Designing an antibody Fv against ParE

The target is the plasmid stabilization system protein ParE from Hyphomicrobiales.

Target sequence: MTKFTPTAAAFIRKERSYLIGNSRAAARRFVEDIGSVVRMLNEYPQAGAELDLLKGTPLQGVRRWVKGNYTFDYELDAEGEAVVILVRHHAQDDPFLTYEPDDNEDCDP

Starting Fv, with the heavy and light chains each numbered sequentially: VH: QVQLQQSGAELVRPGTSVKVSCKASGYTFTDHDMEWIKQRPGQGLEWIGVISPLLGLANYNEKFRVKATLTADKSSSTAYMQLSSLTSDDSAVYFCAREDADYWGQGTLVTVSA VL: DIVMTQAAPSVPVTPGESVSISCRSSKSLDNGDGSHSLFWFLQRPGQSPQVLIYRASIRFSGVPDRFSGSGSGTAFTLRISRVEAEDVGVYYCMQNLHAPLTFGSGTRLEIK

This is the structural model for those sequences.
Amino acid sequence: MTKFTPTAAAFIRKERSYLIGNSRAAARRFVEDIGSVVRMLNEYPQAGAELDLLKGTPLQGVRRWVKGNYTFDYELDAEGEAVVILVRHHAQDDPFLTYEPDDNEDCDP
Amino acid sequence: QVQLQQSGAELVRPGTSVKVSCKASGYTFTDHDMEWIKQRPGQGLEWIGVISPLLGLANYNEKFRVKATLTADKSSSTAYMQLSSLTSDDSAVYFCAREDADYWGQGTLVTVSA
Amino acid sequence: DIVMTQAAPSVPVTPGESVSISCRSSKSLDNGDGSHSLFWFLQRPGQSPQVLIYRASIRFSGVPDRFSGSGSGTAFTLRISRVEAEDVGVYYCMQNLHAPLTFGSGTRLEIK
Repeated sequence: MTKFTPTAAAFIRKERSYLIGNSRAAARRFVEDIGSVVRMLNEYPQAGAELDLLKGTPLQGVRRWVKGNYTFDYELDAEGEAVVILVRHHAQDDPFLTYEPDDNEDCDP
Repeated sequence: QVQLQQSGAELVRPGTSVKVSCKASGYTFTDHDMEWIKQRPGQGLEWIGVISPLLGLANYNEKFRVKATLTADKSSSTAYMQLSSLTSDDSAVYFCAREDADYWGQGTLVTVSA
Repeated sequence: DIVMTQAAPSVPVTPGESVSISCRSSKSLDNGDGSHSLFWFLQRPGQSPQVLIYRASIRFSGVPDRFSGSGSGTAFTLRISRVEAEDVGVYYCMQNLHAPLTFGSGTRLEIK
């Protein structure tokens, strides 16, 4: 069963609150799109493309799926099930484009 | 035949809490959000908020953000609304309604009486 | 918040006649594509509200064709032709463009 990290869930809550305040129709589409992605990832967790730019980093194996105006980045857990780690709107910057891998989190600049 | 069956009338004292249930049938519960609406006797309709059963996420009218808590249980196809710190102003009929208010529950009368 | 105004608190009507009920919004209800997020409901005595019209002009399934909605922007009208006794109740407009959803104060249809 597809899961969402606290970070991904927080984005979904914030985005839905924004959409409801601006367009109930867009908010409904957003919920439908998330539902579609969850159903797809439950059946085909390996369908998303692996992100080449993360190869050789601690984030290697992160996969990407696009639905509507949103990108869903996820990884597979030990059971092979999808765990969505990031959801973003296409108008927002891709955080992985500025990712600088670090071997030790305690030394993070 | 979409049906929304709400729990029965409640008579409660000020300062307590109450939890109203809304059991959905006739459709896939997670396919539609659920609205909650307040109607005071002889008065109009106020939107309390919406719960997405699929996402487990609620959004509230700011007026009710502290008063109401919306939840959903996928396994029983049931939405819940809890009202806290009840006062006489909370005495009303409360409705659940499927997304876009196309189907409504029968309403739950909540009476807050000293 | 979008304020929905129904100026008439009641409208008397003789059975068989036609009546119009007005609703205004404080902001345009156009979704940006010409569709309008305006709904009409009827609440009969002792019952839950039931939807009559959505998108300002589209009848909900099972609603008789003597109910019709019109309007655009900020001004909307529900027309009831050949009023019947079962049409008695309170009519509400509602906007579903922006949260919070907001309702008009209602217009009571009274026979005679």

Every structure and every effect on binding described here comes from a computational model, not from measurement.

What does light N96→P + L101→M do to the starting design, our first baseline?

Prediction: The pair is computed to be unfavorable, and the baseline stays. Both original CDR-L3 residues lie against target R24, and light N96 also hydrogen-bonds to it. The variant cannot be placed reliably, so its contacts are unknown. Proline lacks asparagine's amide and restricts the backbone, but either substitution could be responsible.

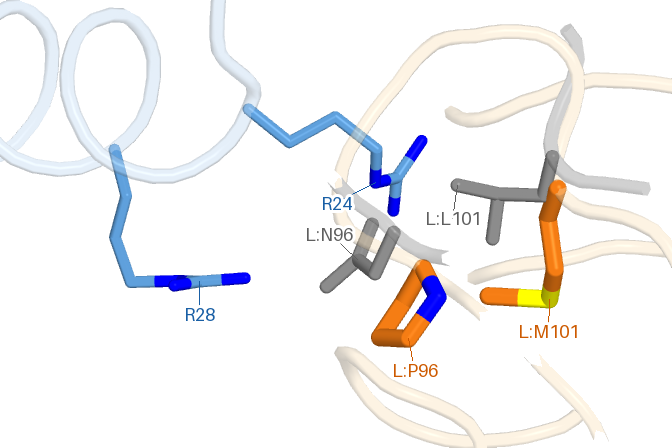
Light N96→P + L101→M near target R24 and R28, with old side chains in gray, new ones in orange and target residues in blue. Each close-up shows one of several predicted models, with close polar atoms joined by dashes; the discussion ignores those that don't recur across predictions.

How does heavy E35→T fare in CDR-H1?

Prediction: It is computed to be strongly unfavorable and is dropped. Heavy E35 forms a salt bridge with target R24, and with threonine the model finds no dependable binding arrangement. A short, neutral side chain probably cannot replace that charge pairing.

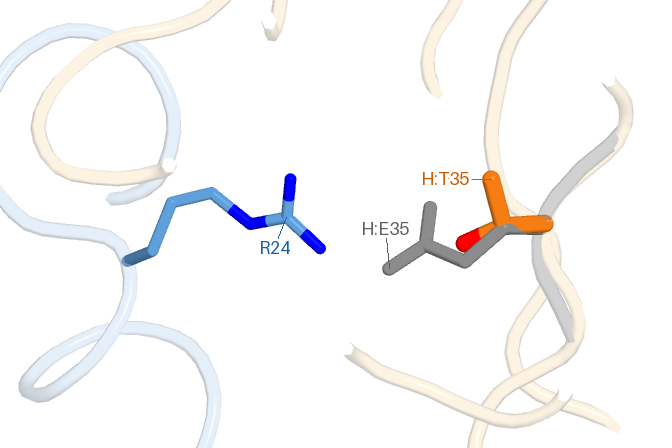
Heavy E35→T laid onto the baseline pose, beside target R24.

What follows from the larger side chains of heavy N59→W + light L101→F?

Prediction: This step is computed to be strongly unfavorable, so neither is kept. Heavy N59 in CDR-H2 hydrogen-bonds to target R16 and S17 and rests against I20, while light L101 meets target R24. The variant's placement is uncertain. Crowding and lost hydrogen bonds are plausible causes, though the two substitutions are not separated.

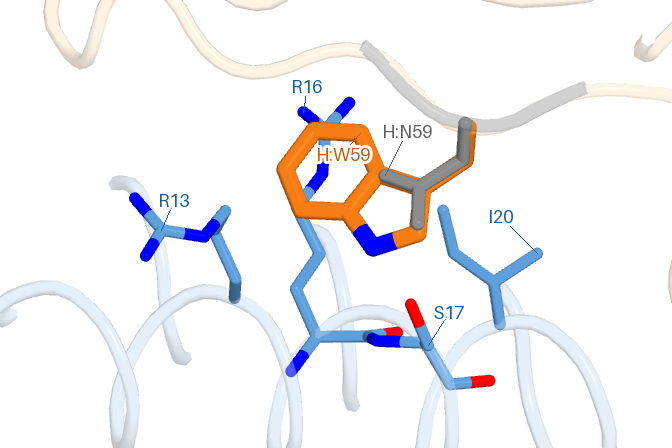
Heavy N59→W laid onto the baseline pose, with target R13, R16, S17 and I20.

What happens with heavy S52→N + light L97→Y?

Prediction: The combination is computed to be favorable and becomes the baseline. Heavy position 52 only grazes target R16 and V31 before and after, and light position 97 keeps its backbone-to-backbone hydrogen bond with target R24. Nearby, heavy D33 gains a salt bridge to target R24 and heavy L57 settles against target R16, while heavy L54 eases away from target G35. The benefit may come from these indirect adjustments.

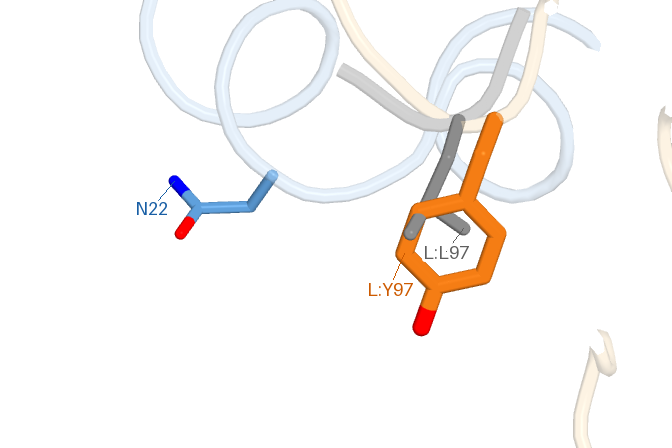
Light L97→Y beside target N22.

How does the interface respond to heavy L57→S in CDR-H2?

Prediction: Serine is computed to be unfavorable, and leucine stays. Leucine lies against target R13 and R16, whereas serine keeps the R13 contact and hydrogen-bonds to R16. Heavy L55 also loses its contacts with target V31 and I34. The new hydrogen bond apparently does not repay the lost nonpolar packing.

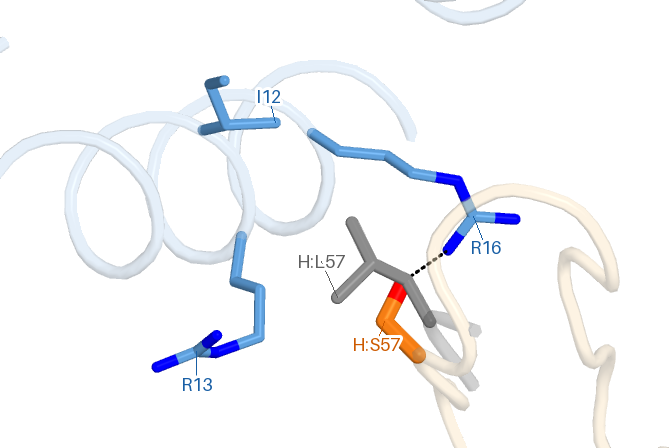
Heavy L57→S with target I12, R13 and R16.

What about heavy L54→V + light Y97→L?

Prediction: Together they are computed to be strongly unfavorable, leaving the baseline in place. Heavy L54 only brushes target G35, and light Y97 bonds to target R24 through its backbone. No trustworthy pose emerges for the variant, and these modest contacts do not explain so large an effect.

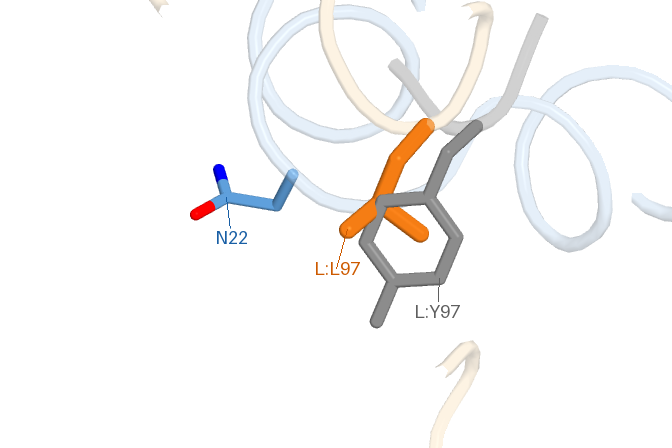
Light Y97→L near target N22.

What does light H98→R do in CDR-L3?

Prediction: Arginine is computed to be favorable and joins the baseline. Both residues rest against target G21 and N22, near the end of a helix. The longer, more flexible side chain may fit this surface better, but the unchanged contacts do not establish why.

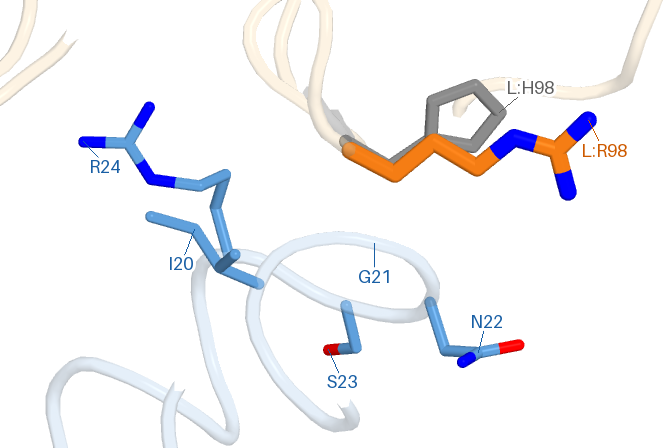
Light H98→R with target I20, G21, N22, S23 and R24.

How does light H36→Q + Y97→L compare with this baseline?

Prediction: The pair is computed to be neutral and is not adopted. Light position 36 in CDR-L1 has no lasting target contact with either residue. Light L97 preserves the backbone hydrogen bond to target R24, which needs no aromatic ring.

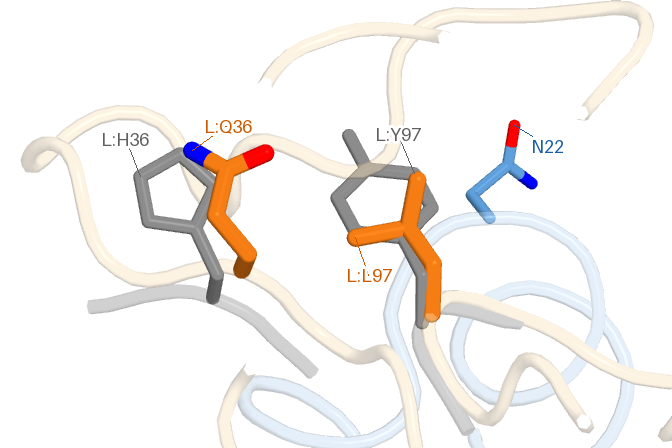
Light H36→Q + Y97→L, shown with target N22.

And light S37→Y + Y97→L?

Prediction: This step is also computed to be neutral, so the baseline holds. Light S37 has no steady partner, while tyrosine just reaches target A25, and the backbone bond at light position 97 persists. Light R55 now sits close to target R28, where repulsion between like charges might offset any gain.

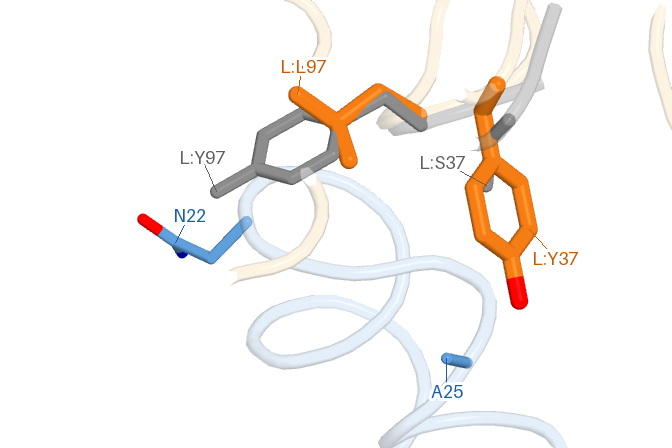
Light S37→Y + Y97→L with target N22 and A25.

What comes of light S37→Y + N96→S?

Prediction: The computed effect is neutral, and neither is carried forward. Light Y37 skims target A25 and R28, with light R55 again near R28. Light S96 still lies against target R24 but hydrogen-bonds to it through the backbone. That arginine trades its salt bridge with heavy D33 for one with heavy D100, so its charge remains paired.

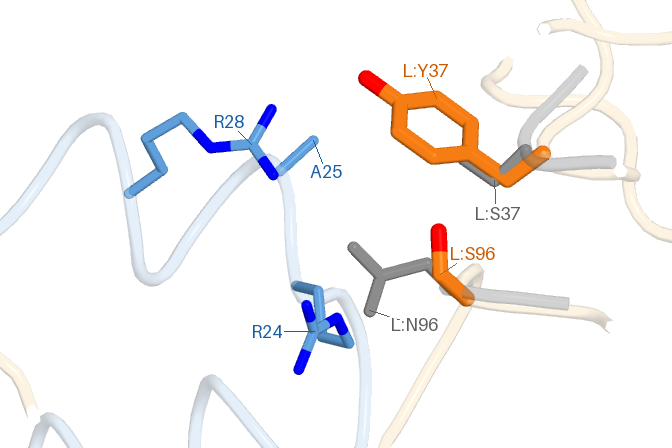
Light S37→Y + N96→S with target R24, A25 and R28.

What does the smaller side chain of heavy N59→S bring?

Prediction: It is computed to be unfavorable, and asparagine is retained. Serine keeps the hydrogen bond to target R16 and the contact with I20 but loses the bond to S17. Although heavy L57 gains a backbone hydrogen bond to target R16, asparagine's longer amide seems better suited to spanning neighboring residues of the helix.

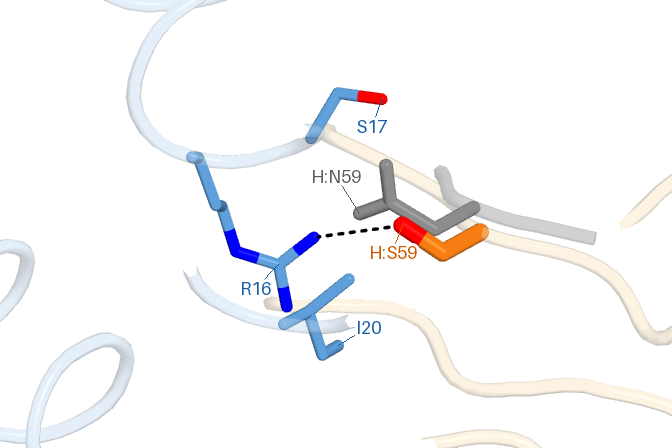
Heavy N59→S with target R16, S17 and I20.

How does light N96→S behave alone?

Prediction: It is computed to be neutral, and the baseline is unchanged. Asparagine's hydrogen bond and packing with target R24 give way to a backbone hydrogen bond, and R24 again switches from heavy D33 to heavy D100. The acidic residues around this arginine appear to offer alternative pairings of similar value.

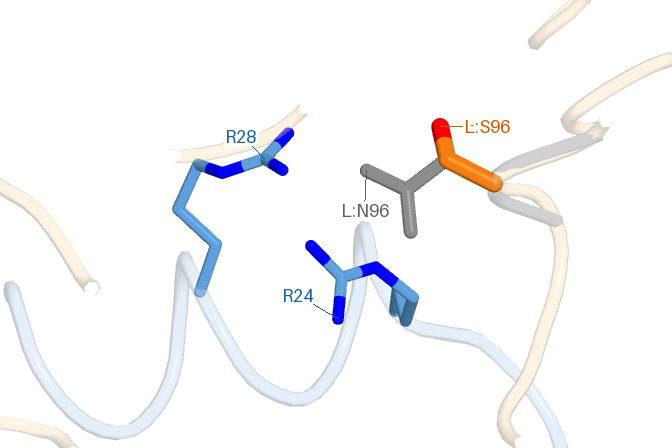
Light N96→S beside target R24 and R28.

What happens when light R98→E reverses a charge?

Prediction: The reversal is computed to be unfavorable, so arginine remains. Glutamate touches the same target residues, G21 and N22, so the contacts leave the difference unexplained. Although the site is rich in arginine, this added acid finds no salt bridge.

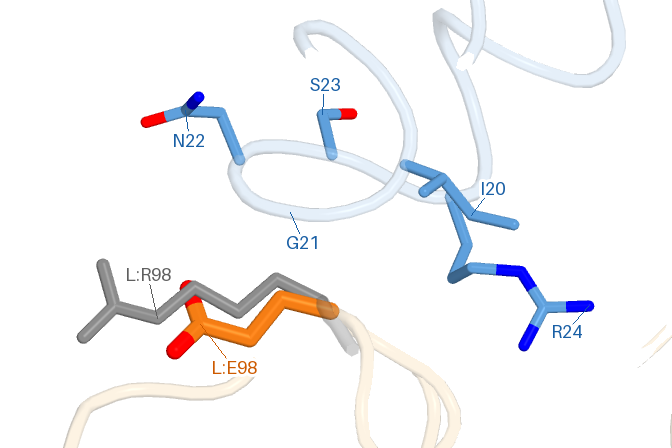
Light R98→E with target I20, G21, N22, S23 and R24.

What does light Y97→L do by itself?

Prediction: The reversion is computed to be neutral, and tyrosine stays. The backbone bond to target R24 survives with either residue. This hints that heavy S52→N drove the earlier gain and heavy L54→V the earlier large loss, but neither is tested alone, and both steps precede light H98→R.

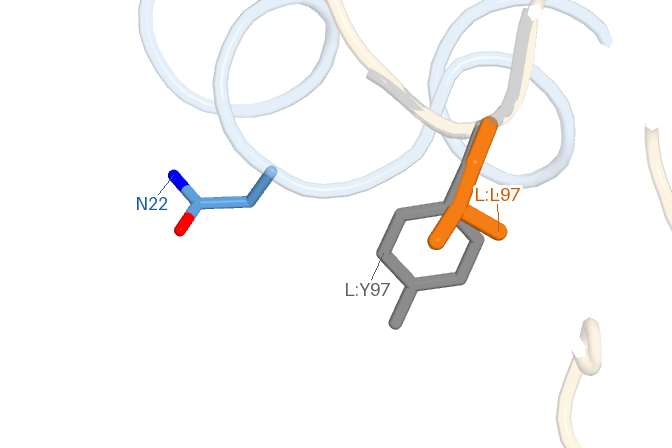
Light Y97→L next to target N22.

How does heavy D102→T + light S37→Y turn out?

Prediction: The two are computed to be neutral together and are left out. Heavy position 102 in CDR-H3 makes no stable target contact before or after. Light Y37 now rests against target A25, but light R55 again approaches target R28, which may cancel the added packing.

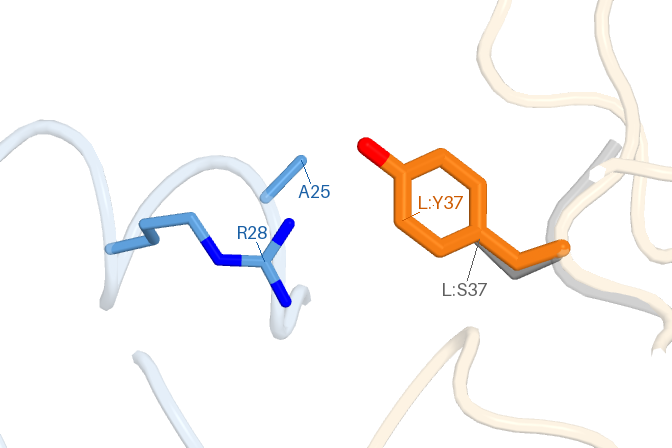
Light S37→Y with target A25 and R28.

What is the effect of heavy D33→Y + N52→D?

Prediction: This pair is computed to be strongly unfavorable and is discarded. In the baseline, heavy D33 forms salt bridges with target R16 and R24, and heavy N52 touches target V31. In the variant the pose shifts. Heavy Y33 lies against target R16, S17 and I20, heavy D52 pairs with target R13, and both hydrogen-bond to S17. Other contacts appear too, but heavy L55 leaves target V31 and I34, and heavy L57 leaves target R13. The new interactions apparently cannot replace the original salt bridges and hydrophobic packing.

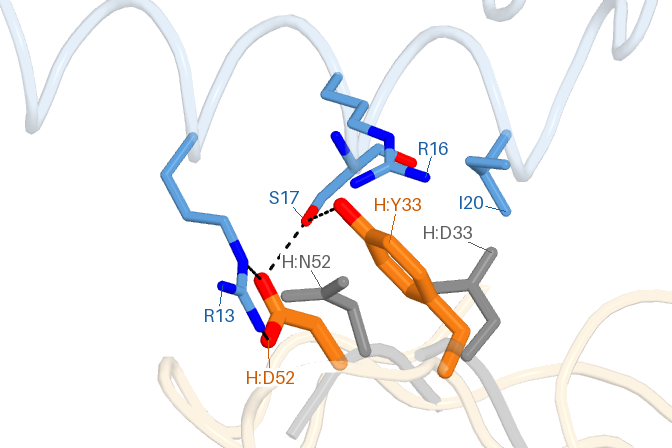
Heavy D33→Y + N52→D with target R13, R16, S17 and I20, the old binder laid onto the new pose.

What does light D30→V do in CDR-L1?

Prediction: It is computed to be neutral and is not taken up. Neither residue makes steady contact with the target, which probably explains why losing the charge matters so little.

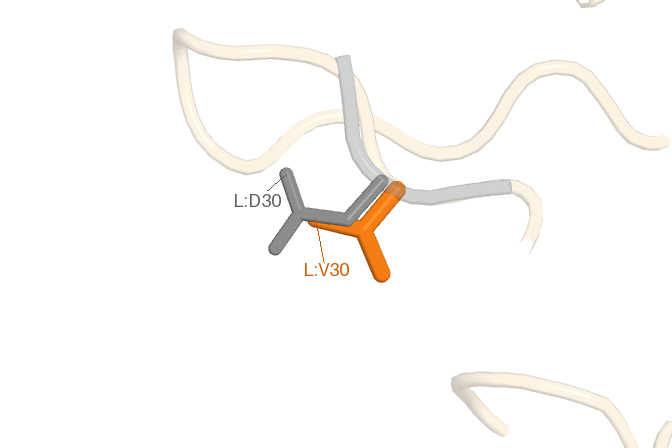
Light D30→V, with no target residue close enough to be drawn.

How does heavy L55→K + D100→E fare?

Prediction: The step is computed to be strongly unfavorable, and the baseline stands. Heavy L55 covers target V31 and I34, while heavy D100 forms a salt bridge with target R28. The model cannot settle on a placement for the variant. Lysine would bring charge to a hydrophobic patch and glutamate could alter the salt bridge's geometry, so either may contribute.

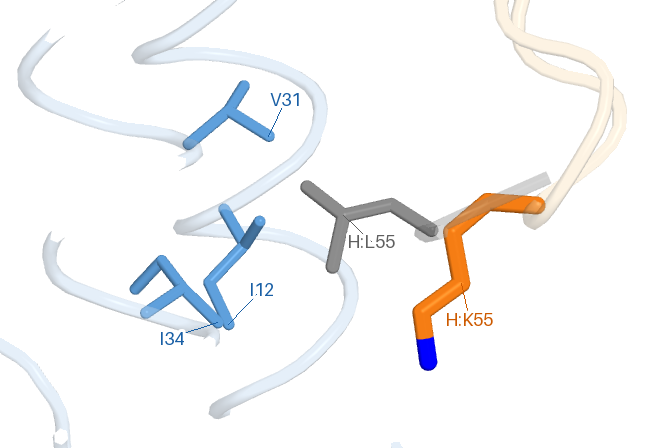
Heavy L55→K with target I12, V31 and I34.

The best design overall carries heavy S52→N + light L97→Y + light H98→R. It is computed to be much more favorable than the start, with moderate confidence in its predicted interface.

Final sequence: VH: QVQLQQSGAELVRPGTSVKVSCKASGYTFTDHDMEWIKQRPGQGLEWIGVINPLLGLANYNEKFRVKATLTADKSSSTAYMQLSSLTSDDSAVYFCAREDADYWGQGTLVTVSA VL: DIVMTQAAPSVPVTPGESVSISCRSSKSLDNGDGSHSLFWFLQRPGQSPQVLIYRASIRFSGVPDRFSGSGSGTAFTLRISRVEAEDVGVYYCMQNYRAPLTFGSGTRLEIK

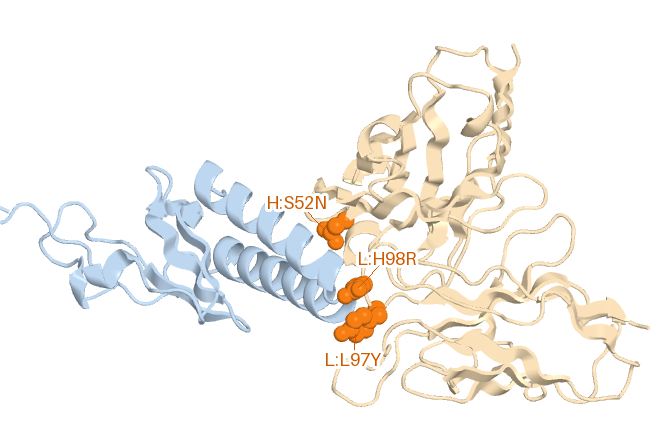
The whole final complex, with the target in pale blue, the binder in pale orange and the side chains that differ from the start as orange spheres.

For this target, the predictions favor acidic side chains placed to meet its arginines: heavy D33 with target R16 and R24, heavy E35 with R24, and heavy E99 and D100 with R28. Of these, heavy E35 has the most direct support. They also favor nonpolar side chains at heavy L55, against target V31 and I34, and at heavy L57, against target I12, R13 and R16. Heavy N59 supplies an amide that reaches both target R16 and S17, while the case for heavy N52 and L54 rests on paired substitutions.

In the light chain, the predictions prefer arginine at position 98 to histidine or glutamate. Light Y97 and A99 hold target R24 and I20 through backbone hydrogen bonds, and the final design tolerates leucine at light 97 or serine at light 96. The CDR-L1 substitutions tried bring no computed gain.

The predictions argue against shortening heavy E35, L57 or N59 to small polar residues. Less certainly, because these come in pairs, they also argue against aromatics at heavy 33 or 59, charge at heavy 52 or 55, valine at heavy 54, glutamate at heavy 100, proline at light 96 and replacing light L101.